User: The target is a pyridoxamine 5'-phosphate oxidase family protein from Alicyclobacillus: MFGNLRELPDSLLTFFSGDDLSQKQHDAMMLLTVTDDLWPHAAMVSVGEVVAVDSTHMRLAMWPSTSTTHNLEQRGQATLVLVHDAKAYYIRLRVEPLASNPNARHNLRRFAATIEGIREDVAKYADLTSGIRIELKDPASVLARWQDTIEDTLEG

The starting design is a 90-residue minibinder: QSLFERHGTTRALVRYGWELVAEAILEEFGATEVVLRTLIRQKPAFNYQLRQRKSALREAGQLSDEEFLRAVEALGARVRAAVEAARRAQ

Computed backbone of the complex, before any changes:
């Protein structure tokens, strides 16, 4: 059993709700996967690409032809890493590819993810002040695409 | 202007159906801690199931504003029942 939590806490359910994307646009997270030759691989993801289905299930939308998508298809395991509410979270996911959404507006691969466990981490000698922060170059365009992506990812 | 006037009924219900359900529940039961916590926990499944119901209606050739509104109301009733149960358990 990995970590000290089995389910997304309420704050992460709200964060991964697929709603209020504008307020969440400045946060990025890492999705860690393992390469065929057993190297850790990190990719950045945002709230437009990761959404909760319930407290133990999530869905991912990933660009096709990337190392991350290949690793997910080959090994079915990922760790999502983020800082939220002054805590670090390491979310272990078992993933399976989902069938293409014929109505999708963007060409992304979808994965169904089951939470295997969550480690919630804080340090007594330091406060976490932020995780990865970003500034979108074209927020209106990106937020519109993220909204489409969430809808396409959850459909079917 | 209403959500339906801005977005069309089915599209508005996909985008804002949770808010309609949650607002009705908050008006009926109040914004107490147990109600708010229950709503947070119910929201992901509601939004997921809403899209599954839309997809199923579309595949069956039955997708209409009226049929989809009934699906939203049925899912909303499940959320209301969960809130009612949580209130009785406190």
């Amino acid at each position: 059993m990995f970590g000290n939590l089995r389910e997304l806490p309420d704050s992460l359910l709200t964060f991964f709700s697929g709603d209020d994307l504008s307020q969440k646009q400045h946060d990025a997270m890492m999705l860690l996967t393992v390469t065929d030759d057993l190297w850790p691989h990190a990719a950045m993801v945002s709230v437009g690409e990761v959404v909760a289905v319930d407290s133990t299930h999530m869905r991912l939308a990933m660009w096709p032809s990337t190392s991350t998508t290949h690793n997910l298809e080959q090994r079915g395991q990922a760790t999502l890493v983020l800082v939220h509410d002054a805590k670090a979270y390491y979310i272990r996911l078992r993933v399976e590819p989902l069938a293409s959404n014929p109505n999708a507006r963007h060409n992304l691969r979808r994965f169904a993810a089951t939470i295997e466990g969550i480690r919630e981490d804080v340090a007594k000698y330091a406060d976490l002040t932020s995780g990865i922060r970003i500034e979108l170059k074209d927020p209106a365009s990106v937020l519109a695409r993220w909204q489409d992506t969430i809808e396409d990812t959850l459909e079917g | 202007q209403s959500l339906f006037e801005r977005h069309g009924t089915t599209r508005a219900l996909v985008r804002y159906g949770w808010e309609l359900v949650a607002e009705a529940i908050l008006e009926e039961f109040g914004a107490t801690e147990v109600v708010l916590r229950t709503l947070i926990r119910q929201k992901p499944a509601f939004n997921y199931q809403l899209r599954q119901r839309k997809s199923a209606l579309r595949e069956a050739g039955q997708l209409s504003d009226e049929e989809f509104l009934r699906a939203v109301e049925a899912l909303g009733a499940r959320v209301r029942a969960a809130v009612e149960a949580a209130r009785r358990a406190q």

Where do they meet?

Reply: The binder's third helix lies across target strand residues V53 and R59, with D10, L13 and D19 toward one end and L154, E155 and G156 toward the other. All structures and binding outcomes here are predicted, not measured.

User: Do binder edits K43R and R58K, both in helix 3, undermine binding?

Reply: No, predicted binding keeps pace. Both stay positive, but the salt bridge from 43 to target D19 fades to a graze, and that from 58 to E155 disappears. Neither seems essential. The starting design stays.

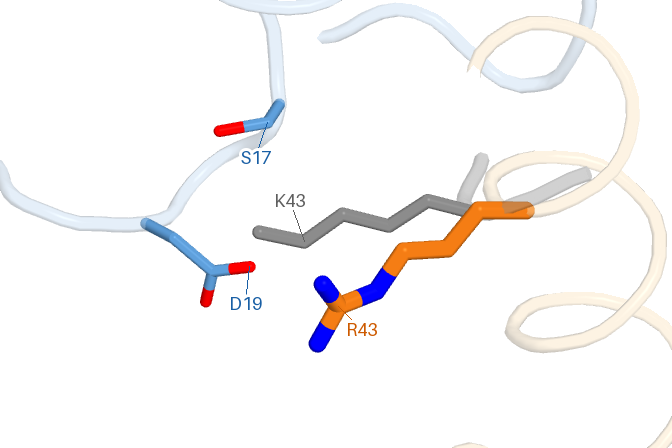
K43R near target S17 and D19, with the old side chain gray, the new one orange and target residues blue. Here and below, any dashes link polar atoms that lie close in one sampled model; the text follows the consensus of the predictions, so the two can differ.

User: How does R58K alone rank?

Reply: About level in the predictions, so it is not kept. The shorter lysine loses target E155, while binder R11 gains contact with E151, perhaps compensating.

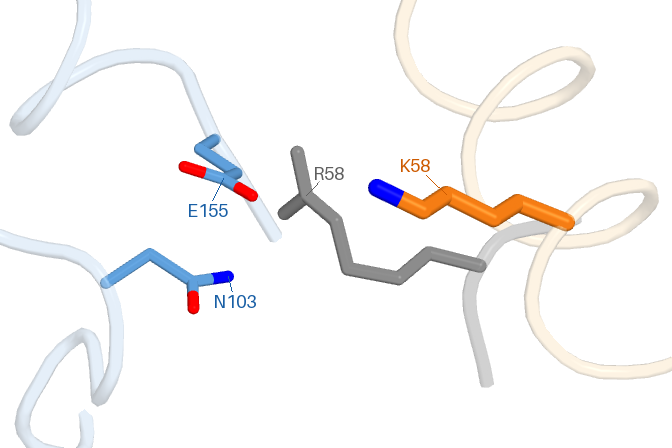
R58K near target N103 and E155.

User: Would you expect S55Y, in helix 3, to loosen the hold?

Reply: Yes, the modelled hold loosens. Serine only brushes target E155, whereas tyrosine rests against E155 and G156. Despite the added contact, a bulky ring may suit this polar chain end poorly.

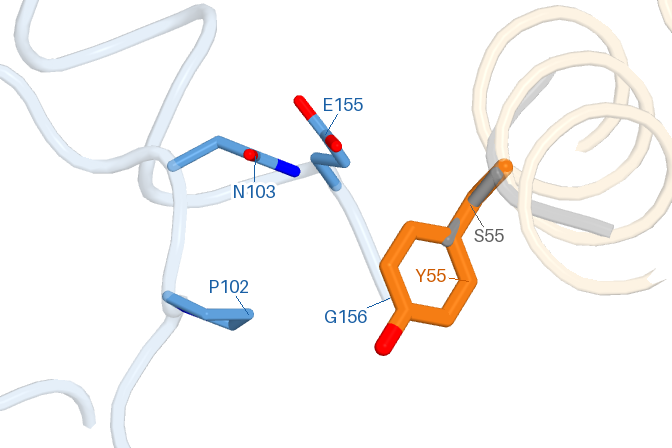
S55Y near target N103, E155 and G156.

User: Does Q52K with R58V bind less or more avidly?

Reply: Far less avidly, by prediction, with no reliable placement. Binder Q52 hydrogen-bonds to the backbone of target L154 and G156, which lysine may not reproduce, and valine cannot form a salt bridge with E155. Their effects cannot be separated.

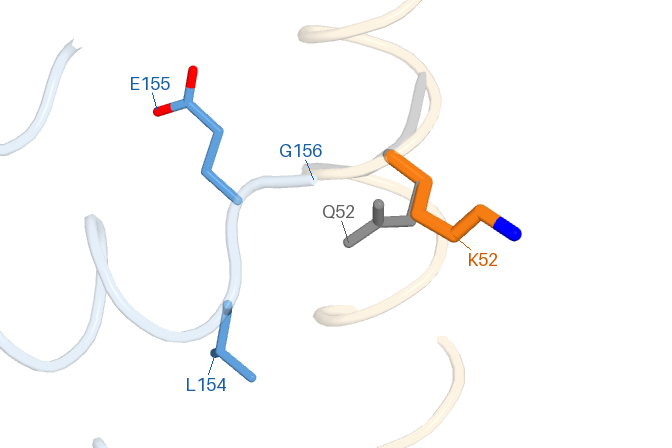
Q52K, overlaid on the earlier pose, near target L154, E155 and G156.

User: Do P44V and Y48F in helix 3, with R87E in helix 4, undermine the interface?

Reply: No, they are predicted to build on it, and all three enter the best design so far. Proline touches only target V53, while valine reaches L13, S17, A52 and V53. Phenylalanine gives up tyrosine's hydrogen bond to R59 but still lies against V53 and R59 and adds L154. Better nonpolar packing plausibly outweighs that loss and the loss of binder A45's backbone bond to V53. Position 87 makes no lasting contact.

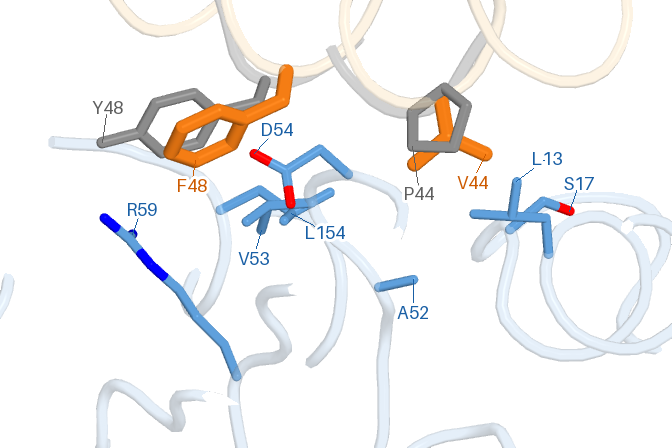
P44V and Y48F near target L13, A52, V53, R59 and L154.

User: How do I40H, F48W and Q52H rank against that design?

Reply: Far below it, with no dependable predicted pose. Histidines replace the isoleucine against target D10 and the glutamine bonded to the target's backbone, while tryptophan may crowd V53 and R59. Any could be responsible.

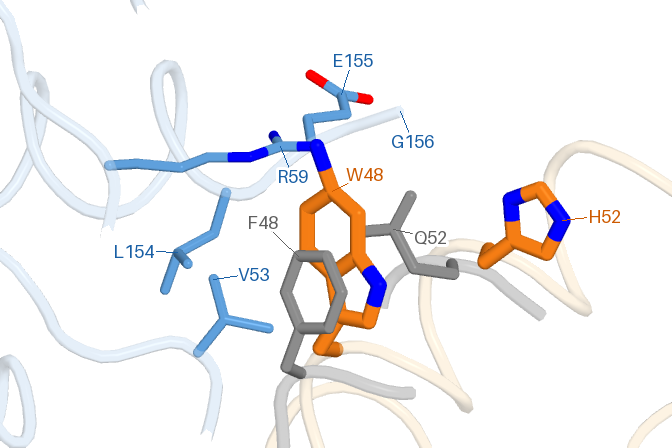
F48W and Q52H near target V53, R59, L154 and G156.

User: Would V44L with A45M loosen the hold?

Reply: Yes, it loosens in the model. Leucine meets the same four target residues as valine, methionine merely grazes V53, and binder F48 loses L154. The larger side chains may nudge the helix out of position.

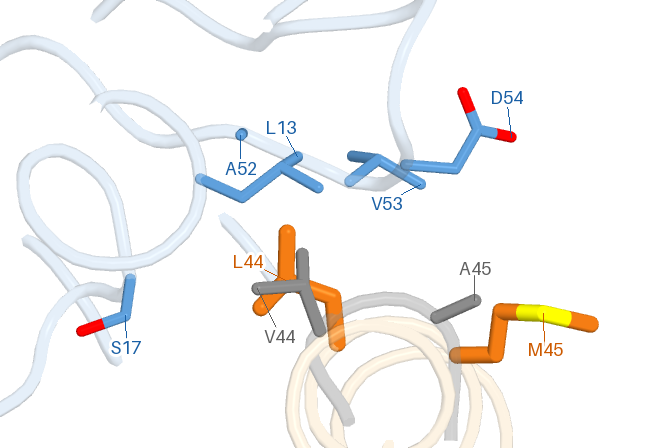
V44L and A45M near target L13, A52, V53 and D54.

User: Is V44F with F48V less or more avid?

Reply: Far less avid in the predictions, which find no convincing pose. The swap may force a ring into valine's space by target L13 and A52 while leaving too little to cover V53 and R59.

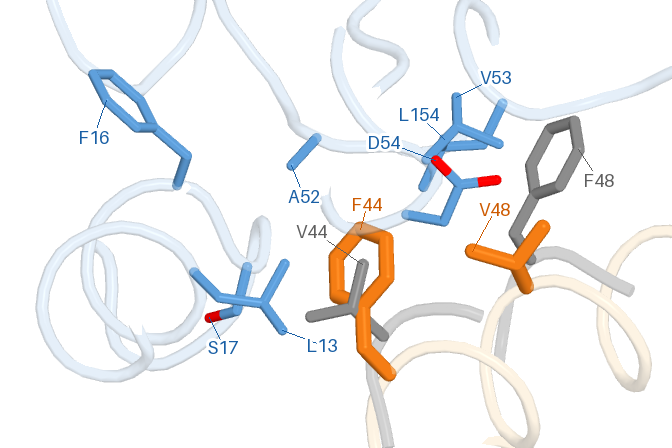
V44F and F48V near target L13, A52, V53 and L154.

User: Do I40L, V44T and R58Q undermine the best design so far?

Reply: Yes, predicted binding falls sharply. Leucine still meets target D10, but threonine loses S17 and brings a hydroxyl to a largely nonpolar patch. Glutamine drops the E155 salt bridge, and binder R51 loses one that the best design so far makes with E151. These costs may add up.

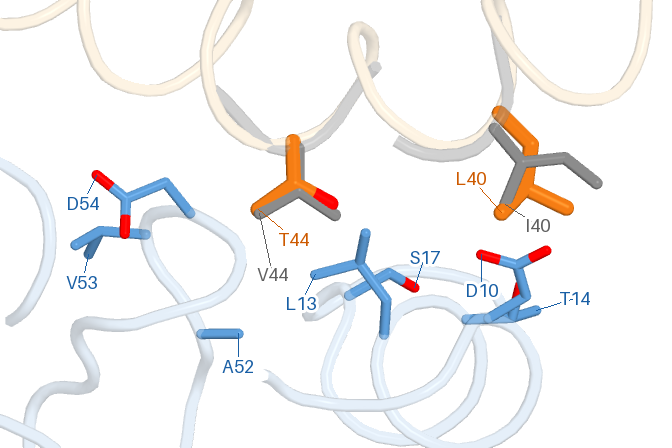
V44T and I40L near target D10, L13, S17 and V53.

User: Where does R41A rank?

Reply: Below the best design so far, as computed. Arginine forms salt bridges with target E7 and D10 and leans on L13, while alanine hardly reaches D10 or L13. Binder R51 also loses E151. This lone edit suggests that a long, positive side chain suits this acidic spot.

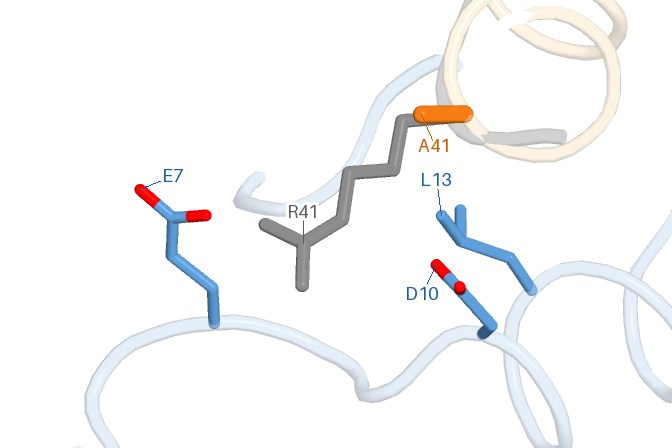
R41A near target E7, D10 and L13.

User: Would V44W with N47S loosen the hold?

Reply: Yes, the predicted hold loosens greatly, leaving no trustworthy pose. Binder N47 only skims target D19, so tryptophan overfilling valine's space is the likelier cause, though it is not isolated.

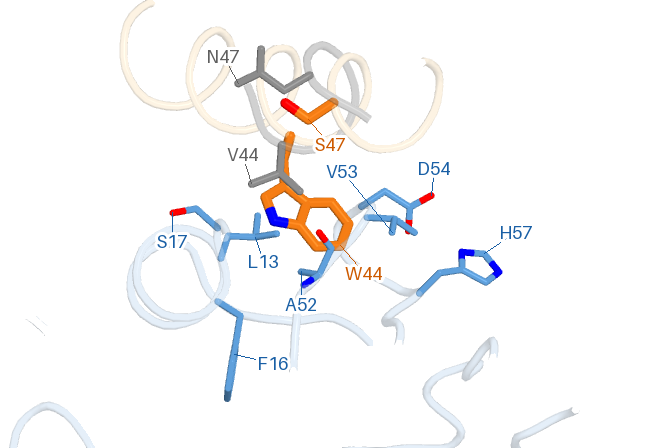
V44W and N47S, overlaid on the earlier pose, near target L13, S17, A52 and V53.

User: Do V44P and F48Y, with E84R in helix 4, bind less or more avidly?

Reply: Less avidly, the models say. Restoring the original pair recovers the hydrogen bonds to target R59 and V53, but gives up packing with L13, S17 and L154, along with the E151 salt bridge. Position 84 stays off the interface, so this supports valine and phenylalanine as a pair.

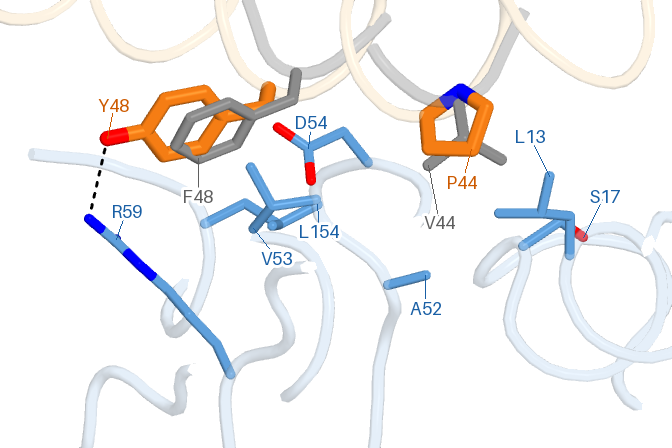
V44P and F48Y near target L13, V53, R59 and L154.

User: Does R78E, in helix 4, undermine binding?

Reply: No, it improves predicted binding and joins the best design so far. Neither side chain steadily touches the target. Binder S55 gains a hydrogen bond to the backbone of target G156 and F48 loses L154, but the contacts do not explain the gain.

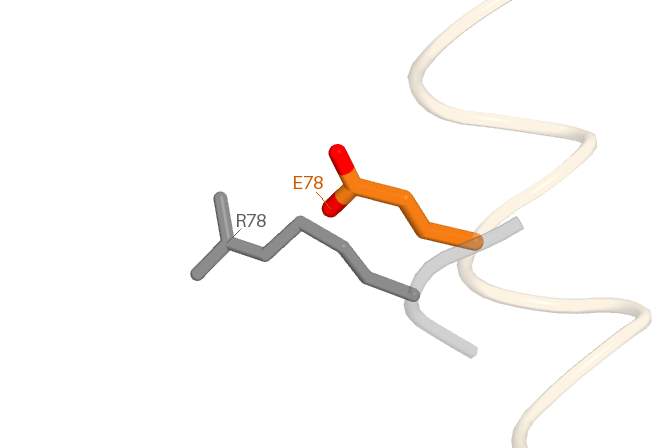
R78E, with no target residue close enough to draw.

User: How do R37Y, K43G and Q52W, all in helix 3, rank?

Reply: Far below that design, with no credible modelled pose. Binder R37 only brushes target D10. Glycine removes the D19 salt bridge and may weaken the helix, while tryptophan replaces the amide bonded to L154 and G156. The blame cannot be apportioned.

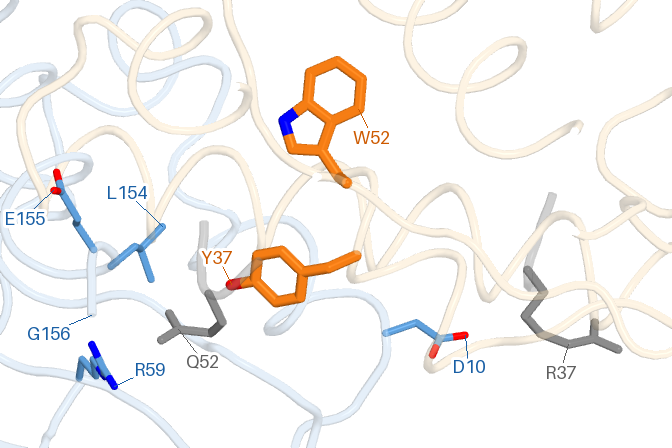
Q52W and R37Y, overlaid on the earlier pose, near target D10, L154 and G156.

User: Would V44I, F48M and R58Q loosen the hold?

Reply: Yes, the computed hold loosens drastically, and the placement becomes uncertain. Positions 44 and 48 remain hydrophobic, so shape may matter around target V53: isoleucine adds bulk and methionine lacks a flat ring. The charge facing E155 is also removed.

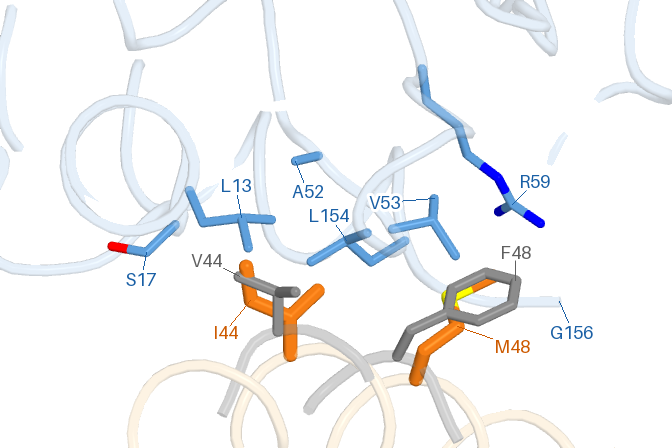
V44I and F48M near target L13, A52, V53 and R59.

User: Does E27R, in helix 2, with K43L bind less or more avidly?

Reply: More avidly, by prediction, and both are kept. Neither new side chain steadily touches the target. Position 43 gives up its salt bridge to target D19, and binder R11 takes it over. Binder A45 settles against D54 and F48 regains L154, while I40 loses D10 and S55 loses its bond to G156. The binder may sit slightly differently, but neither edit can be credited alone.

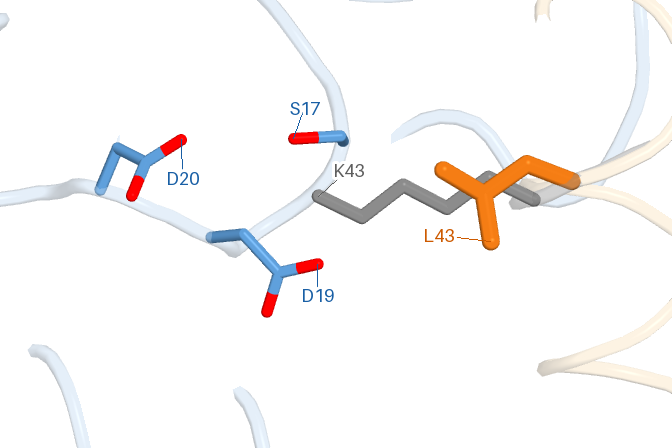
K43L near target S17, D19 and D20.

User: Do I40V, R41K and V44A undermine that design?

Reply: Yes, severely, and the predictions settle on no firm pose. All three shorten side chains. Binder I40 only grazes target T14, but lysine may pair less well with D10, and alanine probably underfills the patch at L13, A52 and V53.

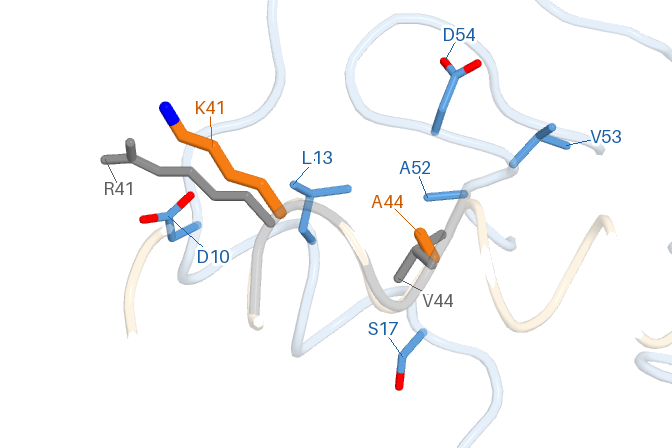
V44A and R41K near target D10, L13, A52 and V53.

User: Which design is best overall?

Reply: The one carrying E27R, K43L, P44V, Y48F, R78E and R87E. It has a confidently modelled interface and is predicted to bind far better than the start: QSLFERHGTTRALVRYGWELVAEAILREFGATEVVLRTLIRQLVAFNFQLRQRKSALREAGQLSDEEFLRAVEALGAEVRAAVEAAERAQ

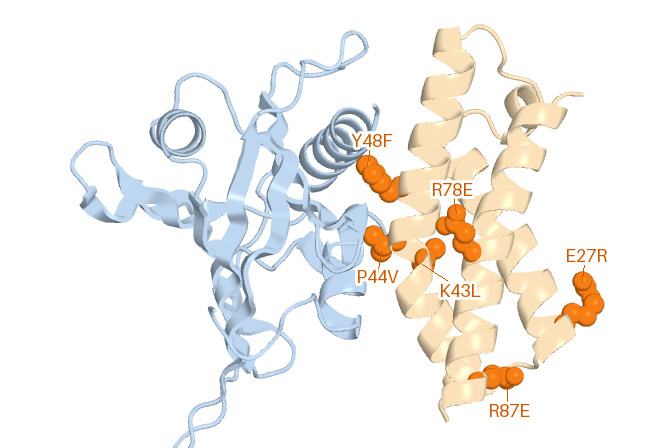
The final complex, with the target pale blue, the binder pale orange and side chains changed from the start as orange spheres.

User: What does this target want from a binder?

Reply: The predictions favor a nonpolar center on helix 3: a compact valine at 44 against target L13, S17, A52 and V53, and phenylalanine at 48 over V53, R59 and L154. Around it they favor arginines facing acidic target residues, with R41 at D10, R51 at E151 and R11 at D19, plus Q52 bonding to the backbone of L154 and G156. The salt bridges from 43 and 58 appear dispensable.

They disfavor alanine at 41 and tyrosine at 55. Every variant replacing V44, F48 or Q52 also fares worse, though always with several edits together, so the case against other sizes or shapes there is an inference.